Scientist: What surface does this minibinder cover on the methionine--tRNA ligase from Phycisphaerae?

The target sequence is MSSETTTTPANPEAQAPKGKPEITFDDFAKIDLRVAKILSAEPHPNADRLLKLQLDDGSGTPRQICAGIREQYSPEDLVGRSIVIVANLAPRKLRGEESRGMLLAASNADKGSDDRSVVVLTPMSEIEPGSVVS

The 89-residue starting binder is GKLKKIAEFFLELMEEAKQDAEQRPEKGAKLAAQLQEYIDAVKAGKMEEVIDGFIDAVKELKKMEPVNMQGYYIDMLEDAEKQKKLLAQ

Structure prediction before any mutation:
């Protein structure tokens, strides 16, 4: 039925990335996925393609992440929007700014392709920041 | 001077790339070790000998990354190429 109606990739040369090996549920359960709401978004001071985001992750203290999505999203369009993050990645510095986690985004092309799309994931309906994703 | 500032710039990028590679124990371990060798070479005054290798290592990291990190690596590669040009002057 509708599963047989497939969407043609936007780039004819793009192929869906190959699947990863099977994991166990215990492997999945190690990942702390949460809904977060974007409180502010601004260009990264030292990297033209990065945005610096302040997030409400439900903890009561804003969480900063950096994301390489500036070419696809303007800061103005992101404020107030909900996203899905991996909350328990080890913190990193990205061009001098701390990033405590990573947002989830989808792509329609192989890794390393310069023309692949980047589409940020959001809940289909409103839900409180900090809500667990499973 | 100028060479010191360029070296400090590459060290910052190399440390960030190494940190990223270290978070990938299976796919990134060899890259992390290689990046440490580049860091050591820059500190030993041999920056020119390792810049191309560093650029190649960042390209490999870009291939492993989630899509939301593409811009980070593109910026890093562009900045490294700009500094490489300054070094050649």
């Amino acid at each position: 039925m509708s599963s047989e109606t497939t969407t043609t990739p936007a780039n004819p040369e793009a192929q869906a990335p190959k699947g990863k090996p099977e994991i166990t549920f215990d492997d999945f359960a190690k990942i702390d996925l949460r809904v977060a709401k974007i409180l502010s978004a601004e260009p990264h001071p030292n990297a033209d393609r990065l945005l610096k985001l302040q997030l409400d992750d439900g903890s009561g203290t804003p969480r900063q992440i950096c994301a390489g999505i500036r070419e696809q999203y303007s800061p103005e369009d992101l404020v107030g929007r909900s996203i899905v993050i991996v909350a328990n990645l080890a913190p990193r510095k990205l061009r001098g700014e701390e990033s405590r986690g990573m947002l989830l985004a989808a792509s329609n092309a192989d890794k390393g392709s310069d023309d692949r799309s980047v589409v940020v994931l959001t809940p289909m309906s409103e839900i409180e920041p900090g809500s667990v994703v499973s | 001077g100028k060479l010191k500032k360029i070296a400090e710039f590459f060290l910052e990028l190399m440390e960030e790339a190494k940190q990223d590679a270290e978070q990938r124990p299976e796919k990134g371990a060899k890259l992390a070790a290689q990046l440490q060798e580049y860091i050591d070479a820059v500190k030993a005054g041999k920056m020119e000998e390792v810049i191309d290798g560093f650029i190649d290592a960042v390209k490999e990291l870009k291939k492993m990354e989630p899509v939301n990190m593409q811009g980070y690596y593109i910026d890093m590669l562009e900045d490294a190429e700009k500094q490489k040009k300054l070094l050649a002057q």

Colleague: It covers strands and loops where leucines and a methionine lie among several arginines. All structures and outcomes here are computed predictions, untested by experiment. Each round mutates the parent sequence, the best binder so far.

Scientist: What do V67K and N68D do in the binder's loop before helix 4?

Colleague: They rank worse. Binder V67 rests against target A105, S107, R116 and V118; lysine keeps only S107 and V118, adding a hydrogen bond to target D115's backbone. Aspartate loses asparagine's bond to target L103's backbone. Charges may suit this partly nonpolar patch poorly.

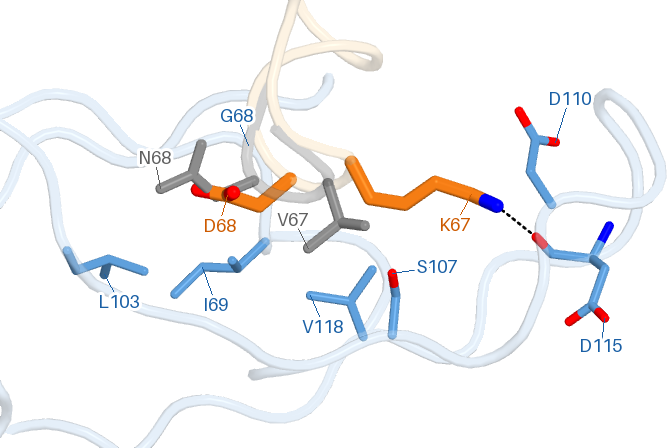
V67K and N68D, with old side chains gray and new ones orange, near target G68, L103, S107, D115 and V118 in blue. Dashes in these pictures mark polar contacts in a single prediction; the text follows the consensus of the predictions, so the two can differ.

Scientist: And Q19T in helix 1 with E78Y in helix 4?

Colleague: That is a predicted loss. Binder Q19 only grazes the target, but E78 forms a salt bridge with target R49. Neither replacement makes a lasting contact, so the missing charge pair is a plausible cause.

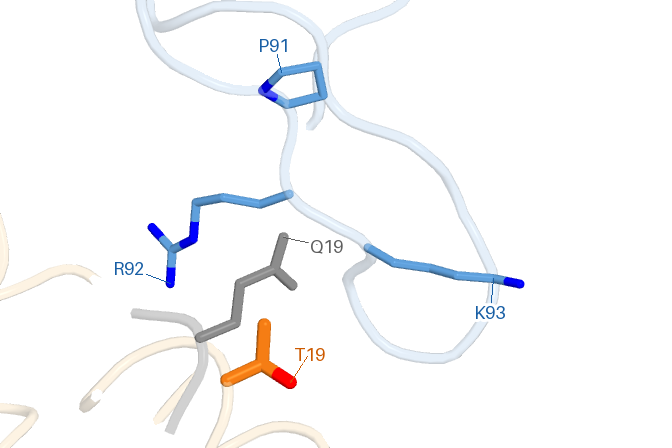
Q19T beside target P91, R92 and K93.

Scientist: How about G71W in helix 4?

Colleague: It ranks lower. Tryptophan lies against target R49, G68 and R116, where glycine makes little contact, but binder V67 loses target A105 and R116. The bulky ring may displace the neighboring loop.

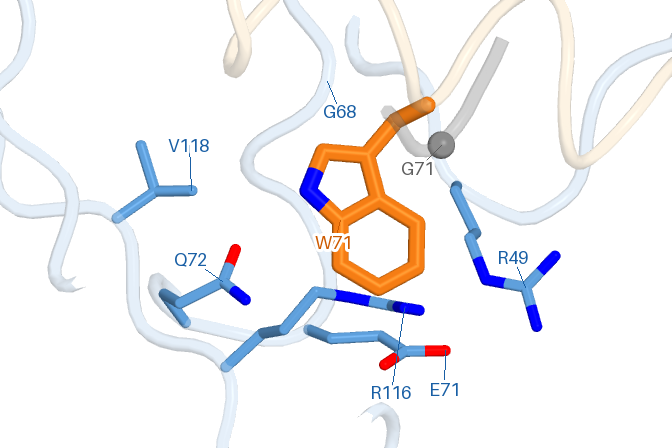
G71W among target R49, G68 and R116.

Scientist: What about I74Y and E78R, further along?

Colleague: The pair is inferior by the score. Tyrosine touches target R49 as isoleucine does, while position 78 switches its salt bridge from target R49 to D48. That suggests R49 is the more useful partner.

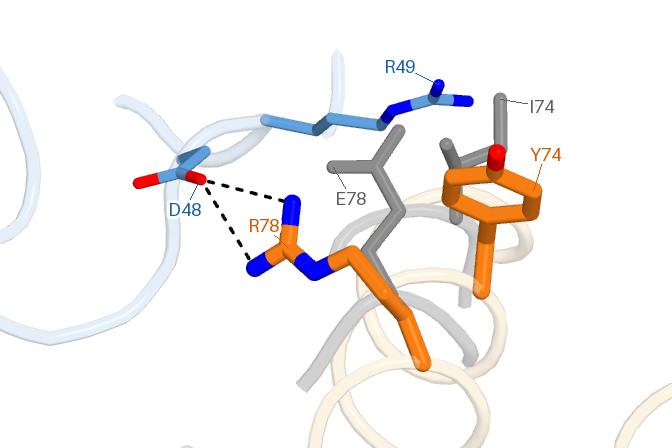
I74Y and E78R with target D48 and R49.

Scientist: How does Q23K in helix 1 fare with V67K?

Colleague: They are predicted to be tolerated, without gain, so the parent sequence is still the original. Binder position 23 moves from target R92 to A90 and the P91 backbone, while position 67 retains only target S107. The effects may offset each other.

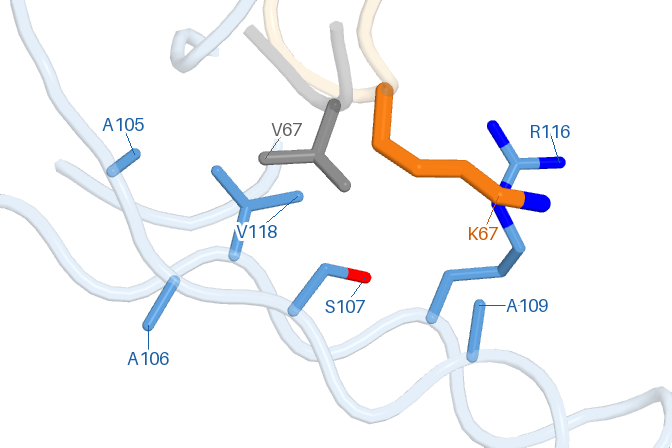
V67K near target A105, S107, R116 and V118.

Scientist: And Q70E with G71P, early in helix 4?

Colleague: These rank higher and are carried forward. Glutamate turns a simple contact with target R116 into a salt bridge. Proline fits against target R49 and G68, and is generally comfortable in a helix's first turn. This round cannot separate their contributions.

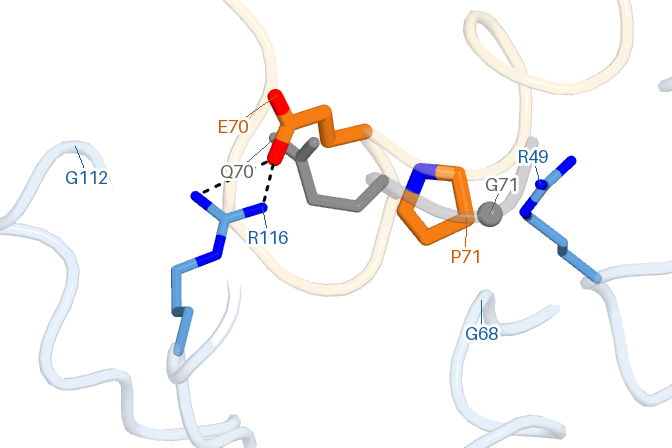
Q70E and G71P facing target R49, G68 and R116.

Scientist: What does N68I do in the loop?

Colleague: It is predicted to be advantageous and joins the parent sequence. Isoleucine leans on target M102, although asparagine's hydrogen bonds to the target's G68 and L103 backbone are absent in this model. A nonpolar side chain probably matches this patch better.

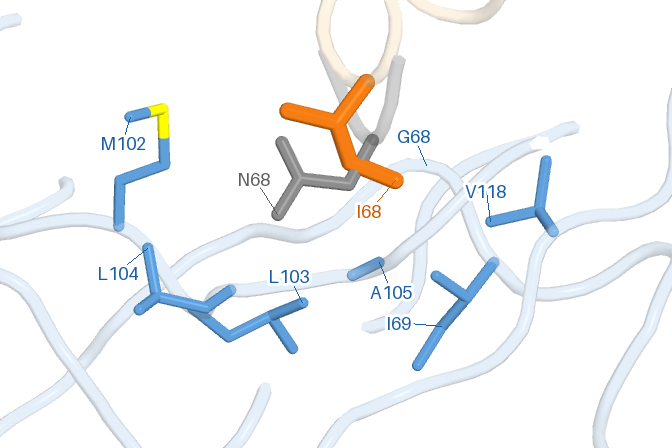
N68I beside target G68, M102 and L103.

Scientist: What about E26K in a loop and V58A in helix 3?

Colleague: The result is superior by the score, and both stay. Neither position steadily touches the target, before or after. Elsewhere, binder E65 trades target K20 for R92 and binder V67 regains target S107, but the contacts offer no clear explanation.

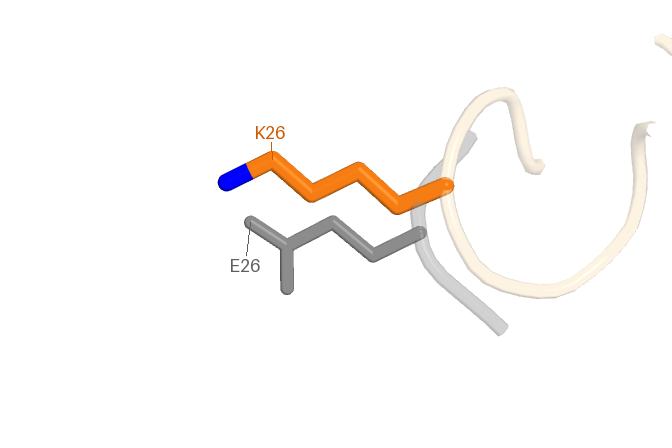
E26K, with no target residue close enough to draw.

Scientist: And E65S with M69R, around the start of helix 4?

Colleague: The ranking hardly moves, and neither is kept. Serine gives up the salt bridge to target R92, while its backbone bonds to target K111. Arginine preserves methionine's contact with target L94 and adds target M102 and G101, but approaches the positive R92. Gains and costs seem to balance.

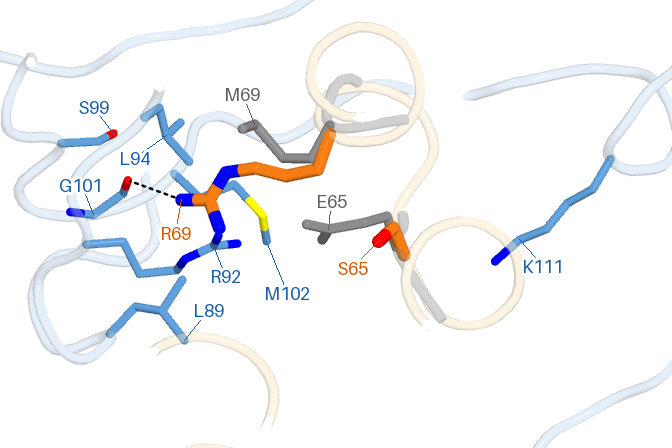
E65S and M69R amid target R92, L94, G101, M102 and K111.

Scientist: How does P71E compare?

Colleague: It is predicted to be damaging. Glutamate keeps proline's contact with target G68 and forms salt bridges with target R49 and R116, yet sits near the target's own E71. Binder I68 also loses its backbone bond to target G68, present again in the parent sequence. Repulsion or a shifted loop may outweigh the bridges.

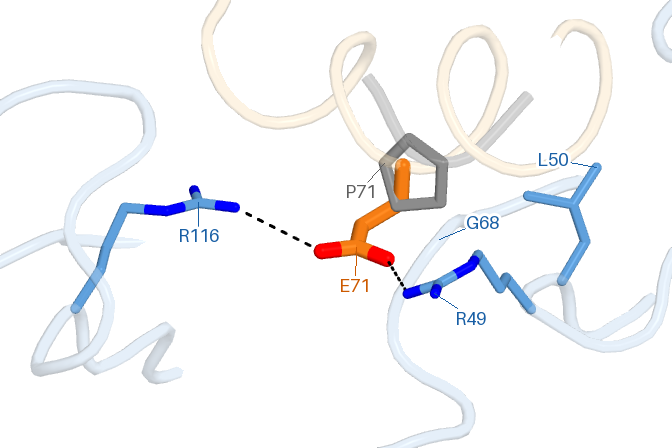
P71E near target R49, G68 and R116.

Scientist: What happens with E16P in helix 1?

Colleague: It ranks far worse. Binder E16 lies along target K93 and L94 and hydrogen-bonds to the backbone of target R95 and G96. Proline merely brushes K93, cannot make those bonds, and may also distort the helix.

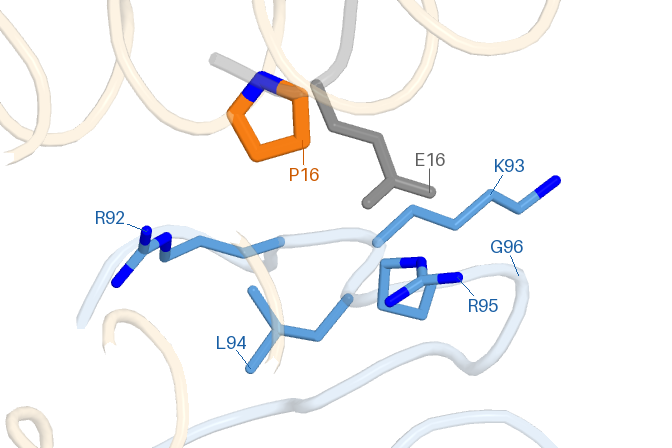
E16P opposite target K93, L94, R95 and G96.

Scientist: And E12Q in helix 1 with I74V?

Colleague: They score about level, leaving the parent sequence unchanged. Glutamine makes fuller contact with target R95 than glutamate does, and valine still reaches target R49. Isoleucine's extra carbon appears dispensable.

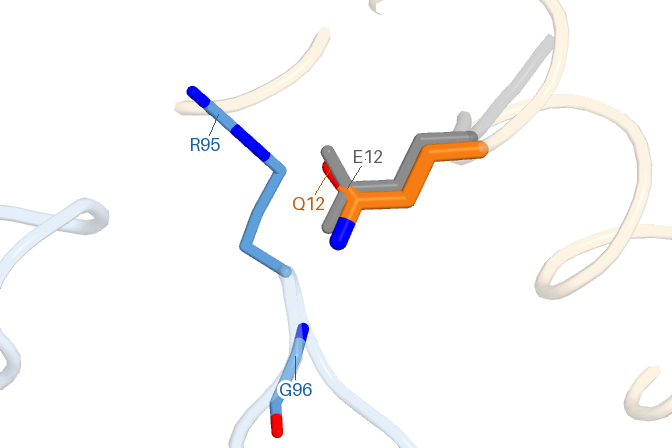
E12Q beside target R95 and G96.

Scientist: What of E65N with V67K, both in the loop?

Colleague: Together they rank lower. Asparagine reduces the salt bridge with target R92 to a hydrogen bond. Lysine leaves valine's partners for target A109 and puts positive charge near target R116, whose bridge to binder E70 disappears. The backbone bond to target G68 goes too. Either mutation could be responsible.

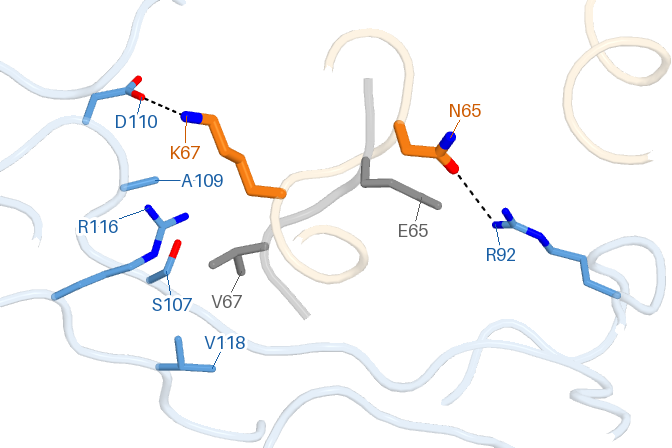
E65N and V67K with target R92, A109, R116 and V118.

Scientist: How do L13V in helix 1 and I68V fare?

Colleague: They bring a predicted gain and are adopted. Binder V68 drops target I69 but keeps target M102, L103 and the G68 backbone bond. Binder V13 largely withdraws from target R95, while binder F9 and E12 engage it, E12 through a salt bridge. The smaller side chain may make room for them, though neither mutation is tried alone.

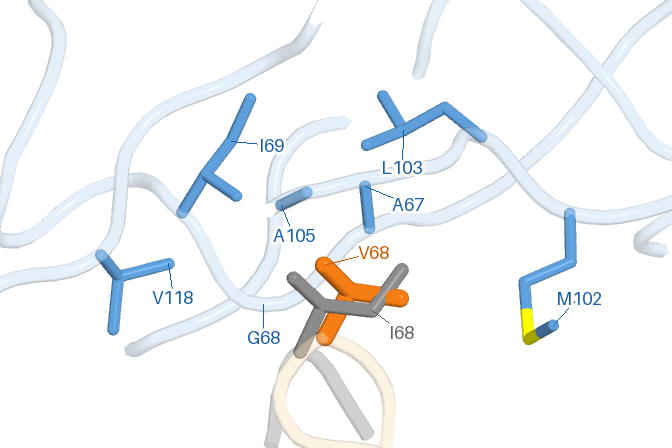
I68V near target G68, I69, M102 and L103.

Scientist: What if P71G restores the glycine?

Colleague: It ranks about the same, and proline stays. Glycine only skims target R49 and L50, so proline's packing on target R49 and G68 seems to matter little. That hints that Q70E supplies the earlier gain, although the surrounding sequence now differs.

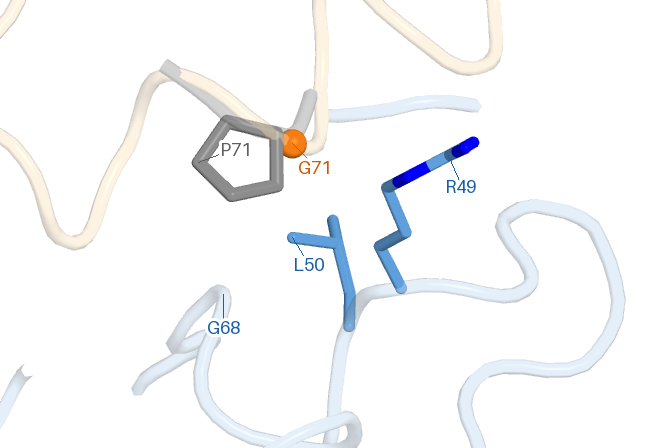
P71G beside target R49, L50 and G68.

Scientist: And D75H in helix 4?

Colleague: That is inferior by the score. Aspartate bonds to the backbone of target D48 and R49 and pairs with R49's charge. Histidine touches target A47 and D48 and bonds to target N46's backbone, apparently a poor exchange.

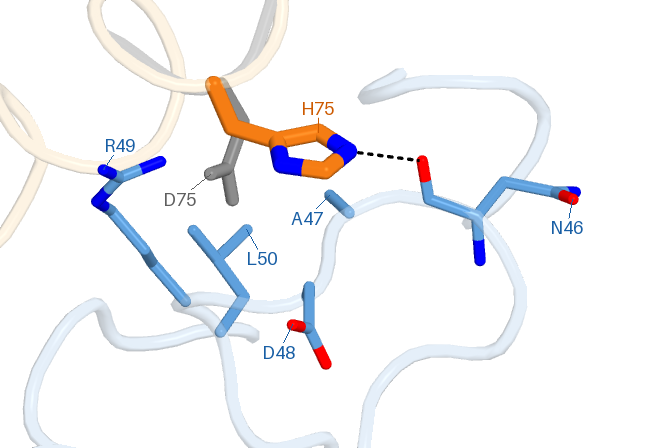
D75H against target N46, A47, D48 and R49.

Scientist: What about E16K with Q23D in helix 1?

Colleague: The predicted loss is large. Lysine forfeits the bonds to the target's R95 and G96 backbone and brings positive charge near target R92. Aspartate leaves target A90 and P91 for a salt bridge with R92. Given the E16P result, losing glutamate is the likelier cause.

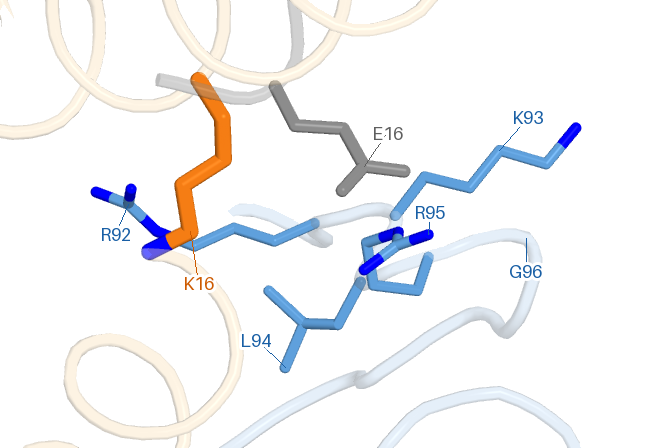
E16K facing target R92, L94, R95 and G96.

Scientist: Which design is best overall?

Colleague: The one carrying L13V, E26K, V58A, N68V, Q70E and G71P. It ranks far better than the start, with a confidently predicted interface.

Its sequence is GKLKKIAEFFLEVMEEAKQDAEQRPKKGAKLAAQLQEYIDAVKAGKMEEVIDGFIDAAKELKKMEPVVMEPYYIDMLEDAEKQKKLLAQ

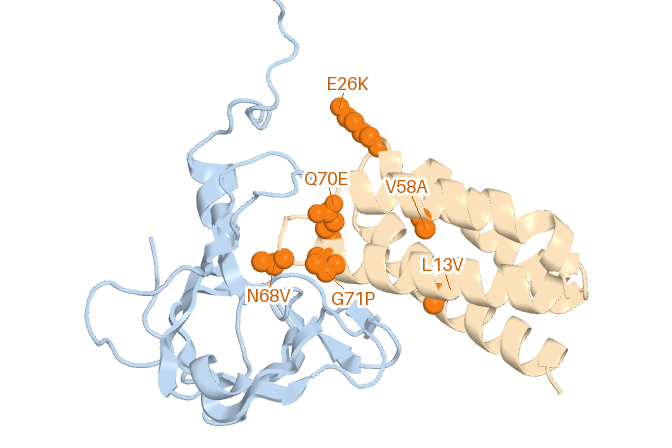
The final complex, with the target pale blue, the binder pale orange and side chains that differ from the start as orange spheres.

Scientist: So what does this target want from a binder?

Colleague: The predictions favor acidic side chains around a nonpolar center. Binder E16 and D75 bond to exposed target backbone, with E16 the most sensitive to the replacements tried. Salt bridges link binder D75 and E78 to target R49, binder E70 to target R116, binder D20 and E65 to target R92, and binder E12 and D79 to target R95.

In the center, they favor compact hydrophobic residues at binder positions 67 and 68, against target V118, M102 and L103, while binder M69 and Y72 cover target L94. Binder position 71 accepts proline or glycine. The predictions argue against tryptophan or glutamate there and against replacing binder E16 or D75. More tentatively, since those mutations come in pairs, they disfavor removing binder E78 or placing charges at 67 and 68.